# Exploring a nanobody's interface with dephospho-CoA kinase

The target is dephospho-CoA kinase from Thiotrichales, the enzyme that completes coenzyme A synthesis. The binder, a nanobody, sits on a mostly helical site where hydrophobic side chains lie among charged ones.

Target sequence: MLIVGLTGGIGSGKSTAVDAFRVLGIPIIDADKIAKDMVEIGSKALDELAEHFGDDVLTQHGALDRQQLKSLIFKDESALQKVEDILHPRIKKEIEDQIAEATDTSDADYLIVDIPLLVEKNYQEMFDKIIVVDILPEQQIERVKQRDNLSTAQIENILKAQASREERIEHATHILDNSESPDFLQEQIISLHKNFLGLSRPQL

Starting nanobody: DVQLVESGGGLVQPGGSLRLSCAASESNFSNLDMAWYRQGPGEQRELVAVIFSNGITYYADSVKGRFTISRDNAKNMVYLLMSNLRPEDTAVYYCNRGPDGPWGQGTQVTVSS

Predicted starting complex, target first:
């Protein structure tokens, strides 16, 4: 089974590509859901965060207070590193475990890990193939502005926190270009799907 | 309540034809990508055909040229026209929006002489 990572910047249309692969019957591992579940009430990771930072990182209901955590790590590199040391190994382990389970239980030719921070967190070695959903910068800003009702300045700040378009492309084995029509994106997805089926199937 | 209901299955001889129907109750049906899947005895469920919301279609190699997927957005229906049926096409056929369920009961297609 090929292990395929899929990533893209804000407003690139990554979710549209994920939906198309899903309807084609491809198993999808959602790294954002894994990260969210990793810190839910009762998790070991949440307990460790509370032990290190105190109960101030918790809401009155015992859930992670994300705003308070952001405040604690703001301009504090040691605090940020501690949060990463607690979370990153657990998130990575869970992704690996779900890949292993899917490999054992599915006859699919490949699976996709939907992982927005693939480049930023250096996950590249986990994957046989890396798909980057790409869009021209001008279109990216326009789409996010219309979709999310954000100012250009807010969008630019988000973009500065992400890997650059060039960095994502540098790590890509395959690019899905979403700068054209929705039909063109779908045609590329279908073509890539056929390619991966050919790479995974036994020789005749 | 019931979201997707498959019908139109049956017993047919090799070389025969059937048309499967999938009734959806979603008001946003025209925006949904829809697919037919099938599961033979002792097999995992496999993709048969996709019709994207923009009308683009995709077929598994095993059915390409023999099966046709179509949709009627006014009636919230997806169809699978199956021609030149083979014993290997024997399965329960399901329609869905992806592999993760929930799954309906499906419709049984049996191709037998």
């Amino acid at each position: 089974m090929l292990i395929v990572g899929l990533t893209g910047g804000i407003g690139s249309g990554k979710s549209t590509a994920v939906d198309a692969f899903r309807v084609l019957g491809i198993p999808i591992i959602d790294a954002d859901k894994i990260a969210k579940d990793m810190v839910e009430i009762g998790s070991k990771a949440l307990d460790e965060l509370a032990e290190h930072f105190g109960d101030d990182v918790l809401t009155q209901h015992g859930a992670l207070d994300r705003q308070q955590l952001k405040s604690l790590i703001f301009k504090d590199e040691s605090a940020l590193q501690k949060v990463e040391d607690i979370l990153h190994p657990r998130i990575k382990k869970e992704i690996e475990d779900q890949i292993a389970e899917a490999t054992d239980t599915s006859d699919a030719d490949y699976l996709i890990v939907d992982i927005p921070l693939l480049v930023e967190k250096n996950y590249q070695e986990m994957f046989d193939k890396i798909i980057v959903v790409d869009i021209l910068p001008e279109q990216q800003i326009e789409r996010v502005k219309q979709r999310d009702n954000l100012s250009t300045a807010q969008i630019e700040n988000i973009l500065k926190a992400q890997a650059s378009r060039e960095e994502r492309i540098e790590h890509a084995t395959h690019i899905l270009d979403n700068s054209e029509s929705p039909d063109f994106l779908q045609e590329q997805i279908i073509s890539l799907h056929k390619n991966f089926l050919g790479l995974s199937r036994p020789q005749l | 309540d019931v979201q997707l209901v498959e019908s139109g299955g049956g017993l047919v001889q090799p070389g025969g034809s059937l048309r499967l129907s999938c009734a959806a109750s979603e008001s946003n049906f025209s925006n949904l990508d829809m697919a037919w899947y099938r599961q033979g005895p002792g097999e995992q469920r496999e993709l048969v055909a996709v019709i994207f919301s923009n009308g683009i279609t995709y077929y598994a190699d095993s059915v390409k040229g023999r099966f046709t997927i179509s949709r009627d957005n006014a009636k919230n229906m997806v169809y699978l026209l199956m021609s030149n049926l083979r014993p290997e096409d024997t399965a329960v056929y399901y329609c869905n929006r992806g592999p993760d369920g929930p799954w309906g009961q499906g419709t049984q297609v049996t191709v037998s002489s």

Numbering runs sequentially along each chain, without an antibody scheme. The site includes target Ala20, Arg22, Val23 and Leu24 on one helical stretch, and Asp183, Gln186, Ile190, His193 and Lys194 on another.

Each trial makes a mutation in the template, the best design so far. All structures and outcomes here come from prediction, and none has been measured.

## Trial 1: asparagine 31 to arginine

Asn31, in the nanobody's first binding loop (CDR1), has no stable contact with the target. Arginine scores below the template and is dropped. It finds no lasting partner either, so the contacts do not explain the loss.

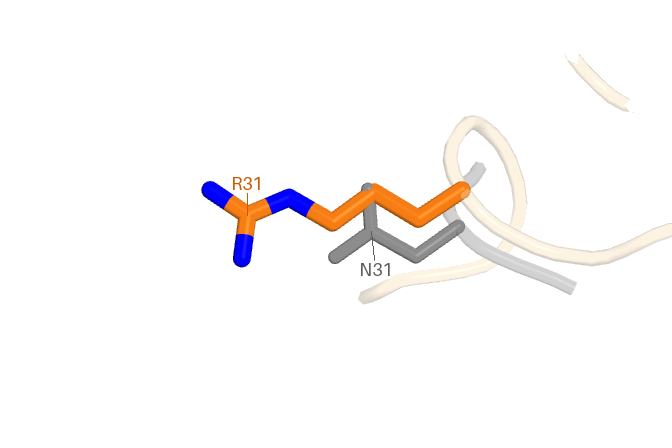
Asparagine 31 (gray) to arginine (orange), with no target residue, otherwise drawn in blue, close enough to appear. The close-ups each come from a single predicted structure, whose polar contacts are dashed; the text goes by what most predictions agree on, which may be fewer bonds.

## Trial 2: proline 99 to valine

In CDR3, Pro99 rests against target Arg22 and Gly25. The mutation is expected to help, and Val99 enters the template.

Valine touches only Gly25, so added contact is not the explanation. Removing proline's ring may let the loop settle more comfortably.

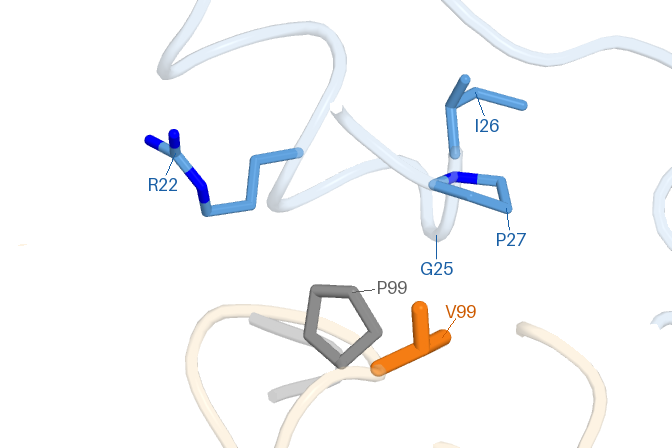
Proline 99 to valine, beside target Arg22, Gly25, Ile26 and Pro27.

## Trial 3: phenylalanine 52 to lysine

Phe52 of CDR2 spans both helical stretches, touching target Ala20, Val23, Leu24, Gln186 and Ile190. Lysine scores far below the template, which keeps Phe52.

The variant cannot be placed reliably on the target. A flexible, charged chain is probably a poor substitute for a flat ring on this largely nonpolar patch.

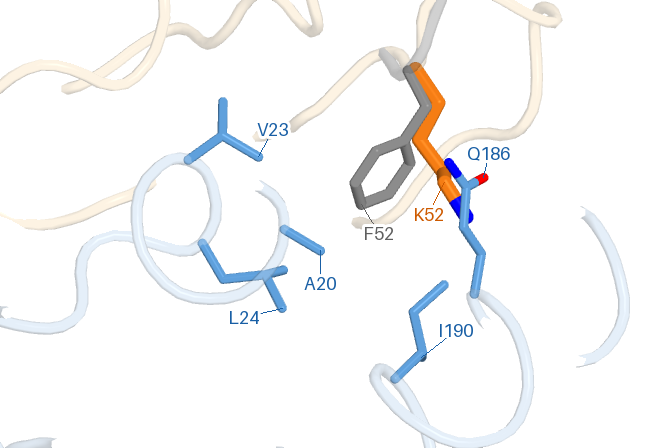
Phenylalanine 52 to lysine, overlaid on the template's pose among target Ala20, Val23, Leu24, Gln186 and Ile190.

## Trial 4: phenylalanine 52 to serine

A small, uncharged side chain now replaces the ring that covers target Val23, Leu24 and Ile190. This is expected to hurt badly, and Phe52 stays.

No dependable binding arrangement emerges. Charge is therefore unlikely to be the whole problem at this position: serine, like lysine, gives up the ring's broad hydrophobic face.

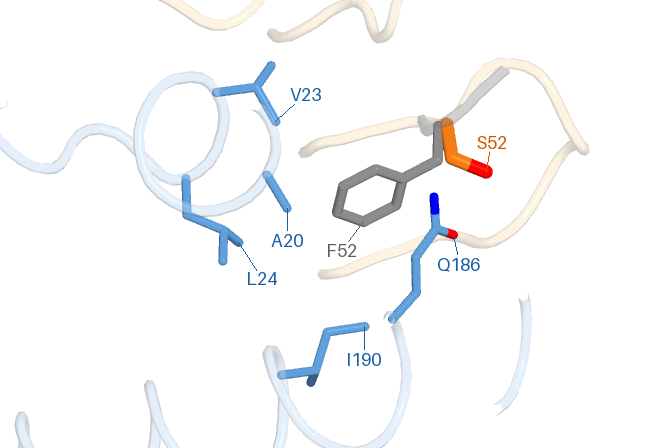
Phenylalanine 52 to serine, overlaid on the template's pose near target Val23, Leu24 and Ile190.

## Trial 5: tyrosine 58 to threonine

Tyr58 in CDR2 lies against target Leu24, Ile190, His193 and Lys194, and hydrogen-bonds to His193. The threonine variant falls far below the template and is discarded.

Its position on the target is uncertain. Threonine has a hydroxyl too, but is probably too short to cover the same surface.

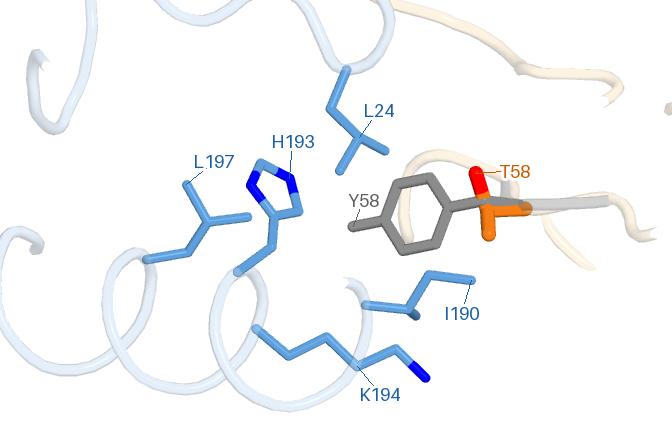
Tyrosine 58 to threonine, overlaid on the template's pose by target Leu24, Ile190, His193 and Lys194.

## Trial 6: tyrosine 58 to isoleucine

The same tyrosine, reaching from target Leu24 to Lys194, gives way to a branched hydrocarbon. Isoleucine scores far below the template, so Tyr58 remains.

Again the prediction settles on no trustworthy complex. Hydrophobicity alone seems insufficient, which suggests that the ring's shape and reach matter.

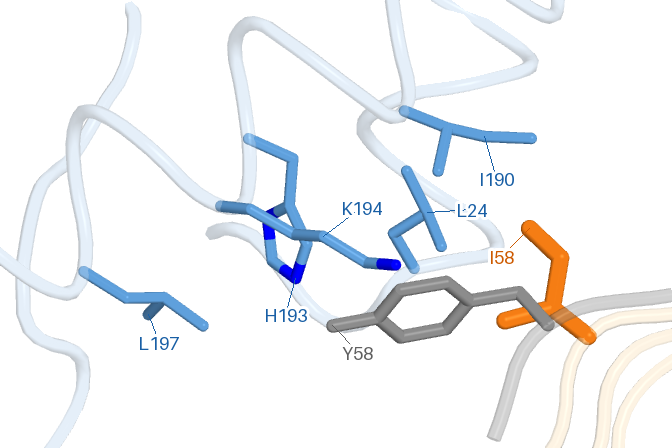
Tyrosine 58 to isoleucine, with target Leu24, Ile190, His193, Lys194 and Leu197.

## Trial 7: glycine 101 to tyrosine

Gly101 in CDR3 makes no consistent target contact. With tyrosine here, the design scores above the template and replaces it.

Tyr101 leans on target Arg22. The neighboring binder residue, Asp100, now also meets Arg22 and forms a salt bridge with it, while binder Tyr58 loses its hydrogen bond to target His193. Arginine pairs well with both aromatic rings and carboxylates, and engaging it both ways plausibly outweighs the lost bond.

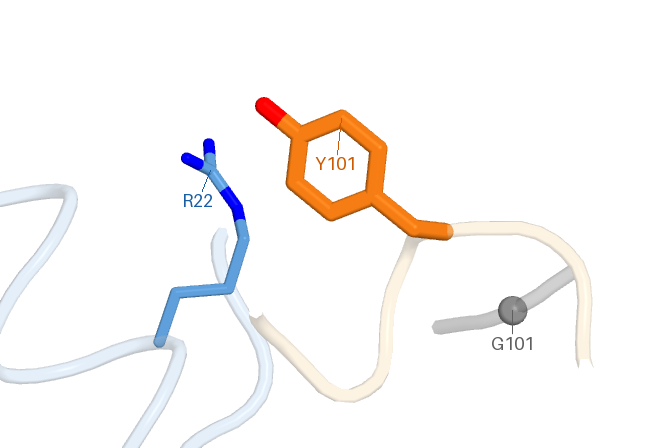
Glycine 101 to tyrosine beside target Arg22, with the earlier binder overlaid on the new pose.

## Trial 8: aspartate 100 to serine

Binder Asp100 lies against target Arg22 and supplies that salt bridge. Serine is expected to hurt considerably, and the template keeps aspartate.

Ser100 hydrogen-bonds to Arg22, but a neutral hydroxyl apparently cannot make up for the lost charge pairing and packing.

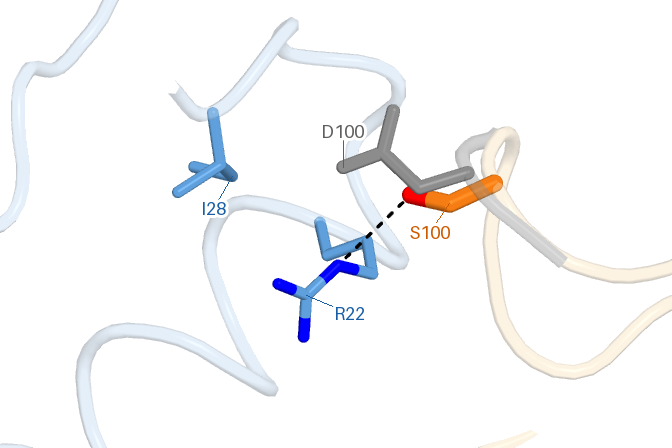
Aspartate 100 to serine, near target Arg22 and Ile28.

## Trial 9: phenylalanine 52 to serine

This mutation returns in a template carrying Tyr101, where Phe52 still touches target Ala20, Val23, Leu24, Gln186 and Ile190. It scores far below the template and is set aside.

The variant again lacks a reliable placement. The added CDR3 contacts do not seem to compensate for losing the ring.

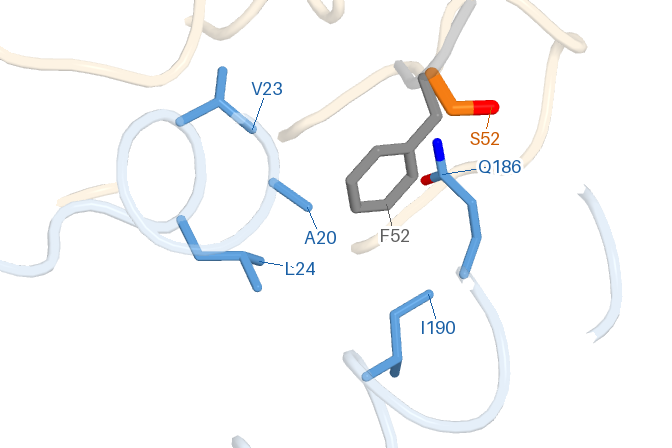
Phenylalanine 52 to serine, overlaid on the template's pose among target Ala20, Val23, Leu24, Gln186 and Ile190.

## Trial 10: aspartate 33 to asparagine

Asp33 in CDR1 sits against target Val23. Asparagine is expected to help and is carried forward.

Asn33 touches the same valine, so the contacts alone give no reason. A neutral amide may be easier to bury beside a nonpolar side chain, and it may also ease repulsion from nearby target Asp19.

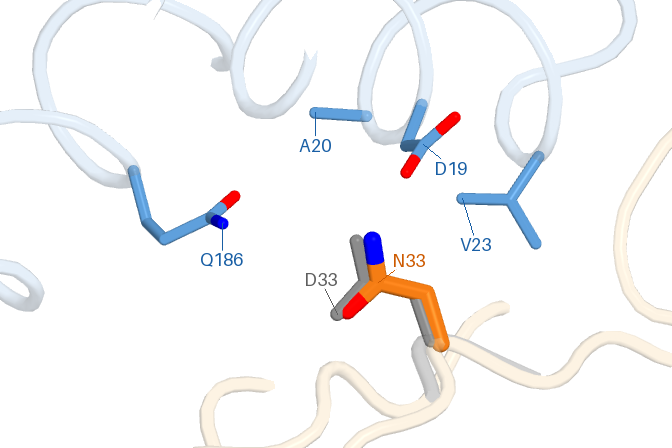
Aspartate 33 to asparagine, with target Asp19, Ala20, Val23 and Gln186.

## Trial 11: phenylalanine 52 to arginine

Arginine brings a flat, charged tip to the position where binder Phe52 covers the patch around target Leu24 and Ile190. The result is far below the template, and phenylalanine is retained.

No convincing complex is predicted. As with lysine and serine, the likely cost is a polar group replacing a well-fitted hydrophobic ring.

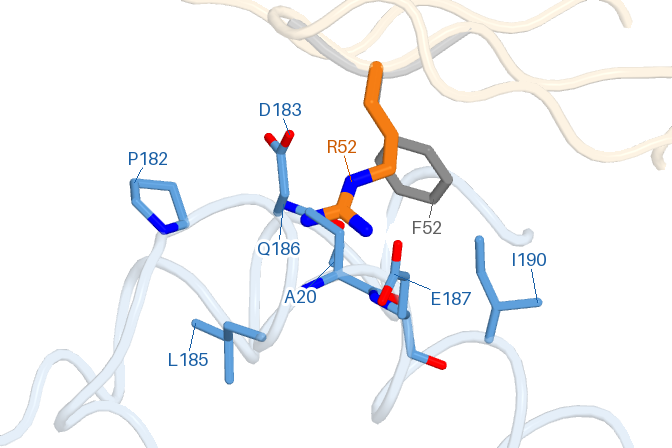
Phenylalanine 52 to arginine, overlaid on the template's pose near target Ala20, Asp183, Gln186, Glu187 and Ile190.

## Trial 12: alanine 35 to tyrosine

Ala35 of CDR1 only grazes target Val23. Tyrosine is expected to hurt severely, so alanine stays.

The prediction cannot seat this variant with confidence. There is probably no room for a large ring, since a light contact need not mean an empty cavity.

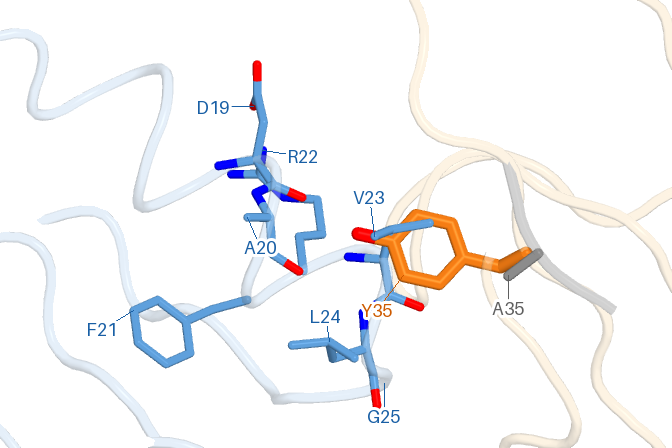
Alanine 35 to tyrosine, overlaid on the template's pose beside target Asp19 through Gly25.

## Trial 13: asparagine 31 to arginine

Binder Asn31 still has no persistent target contact in a template that now holds Asn33, Val99 and Tyr101. This time arginine scores about level with the template and is not adopted.

Arg31 again gains no steady partner. The outcome differs between the two backgrounds, but neither shows a benefit.

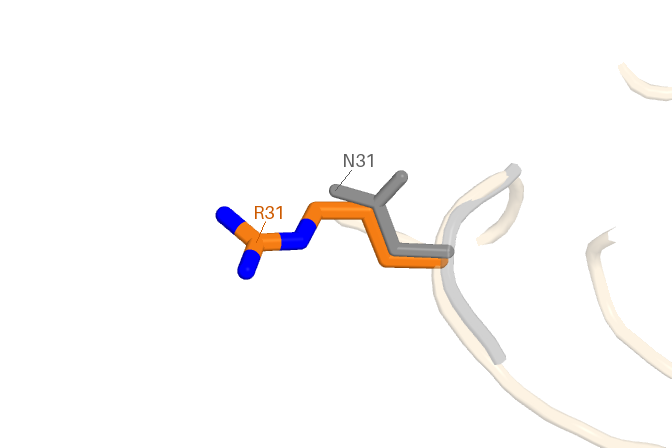
Asparagine 31 to arginine, with no target residue near enough to draw.

## Trial 14: tyrosine 58 to phenylalanine

Binder Tyr58 touches target Leu24, Ile190, His193 and Lys194, now without its hydrogen bond. Removing the hydroxyl is expected to make little difference, and the template is unchanged.

Phe58 keeps all those neighbors. Set beside the threonine and isoleucine results, this points to the aromatic ring as the important part.

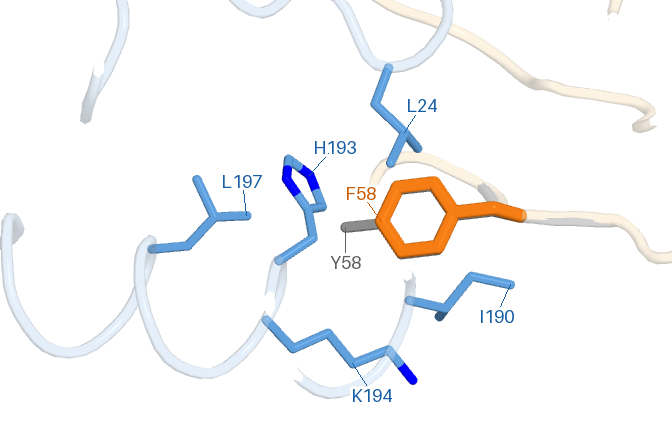
Tyrosine 58 to phenylalanine, with target Leu24, Ile190, His193, Lys194 and Leu197.

## Trial 15: arginine 97 to leucine

Arg97 in CDR3 just brushes target Val23. Leucine scores roughly even with the template, which keeps arginine.

Leu97 makes only faint contact with target Arg22 and Val23, so neither side chain appears to contribute much.

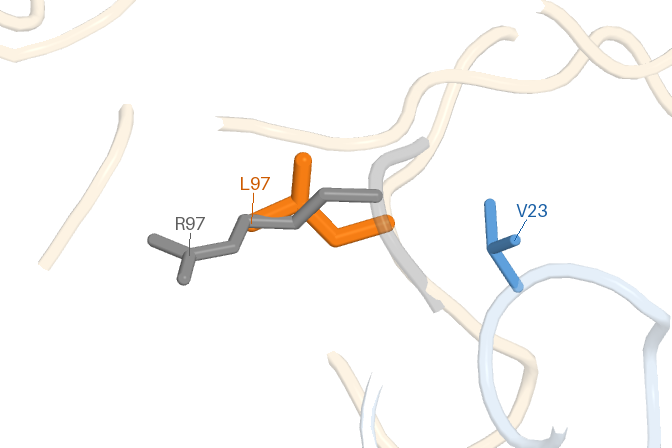
Arginine 97 to leucine, near target Val23.

## The resulting design

The best design combines proline 99 to valine, glycine 101 to tyrosine and aspartate 33 to asparagine. It scores far above the starting nanobody, and its interface is predicted with confidence.

Final nanobody: DVQLVESGGGLVQPGGSLRLSCAASESNFSNLNMAWYRQGPGEQRELVAVIFSNGITYYADSVKGRFTISRDNAKNMVYLLMSNLRPEDTAVYYCNRGVDYPWGQGTQVTVSS

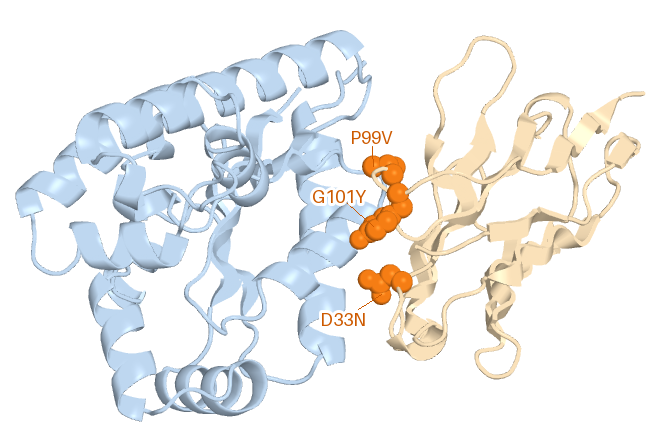
The final complex, with the target pale blue, the binder pale orange, and the mutated side chains Asn33, Val99 and Tyr101 as orange spheres.

## What this target wants from a binder

The predictions favor aromatic rings at binder positions 52 and 58, covering the hydrophobic surface around target Leu24 and Ile190. Phenylalanine is preferred over everything tried at 52, while tyrosine and phenylalanine both serve at 58. Binder Leu47 and Val50 add nonpolar contact, and Tyr37 and Asn54 hydrogen-bond to the target's Val23 backbone and Asp183, respectively, though no trial tests these positions.

Target Arg22 is best met by a negative charge at binder position 100 and an aromatic ring at 101. The predictions also prefer valine to proline at 99, and neutral asparagine to aspartate at 33.

They disfavor charged or small polar residues at 52, shorter nonaromatic ones at 58, a bulky ring at 35 and loss of the charge at 100. Arginine at 31 and leucine at 97 offer no predicted gain.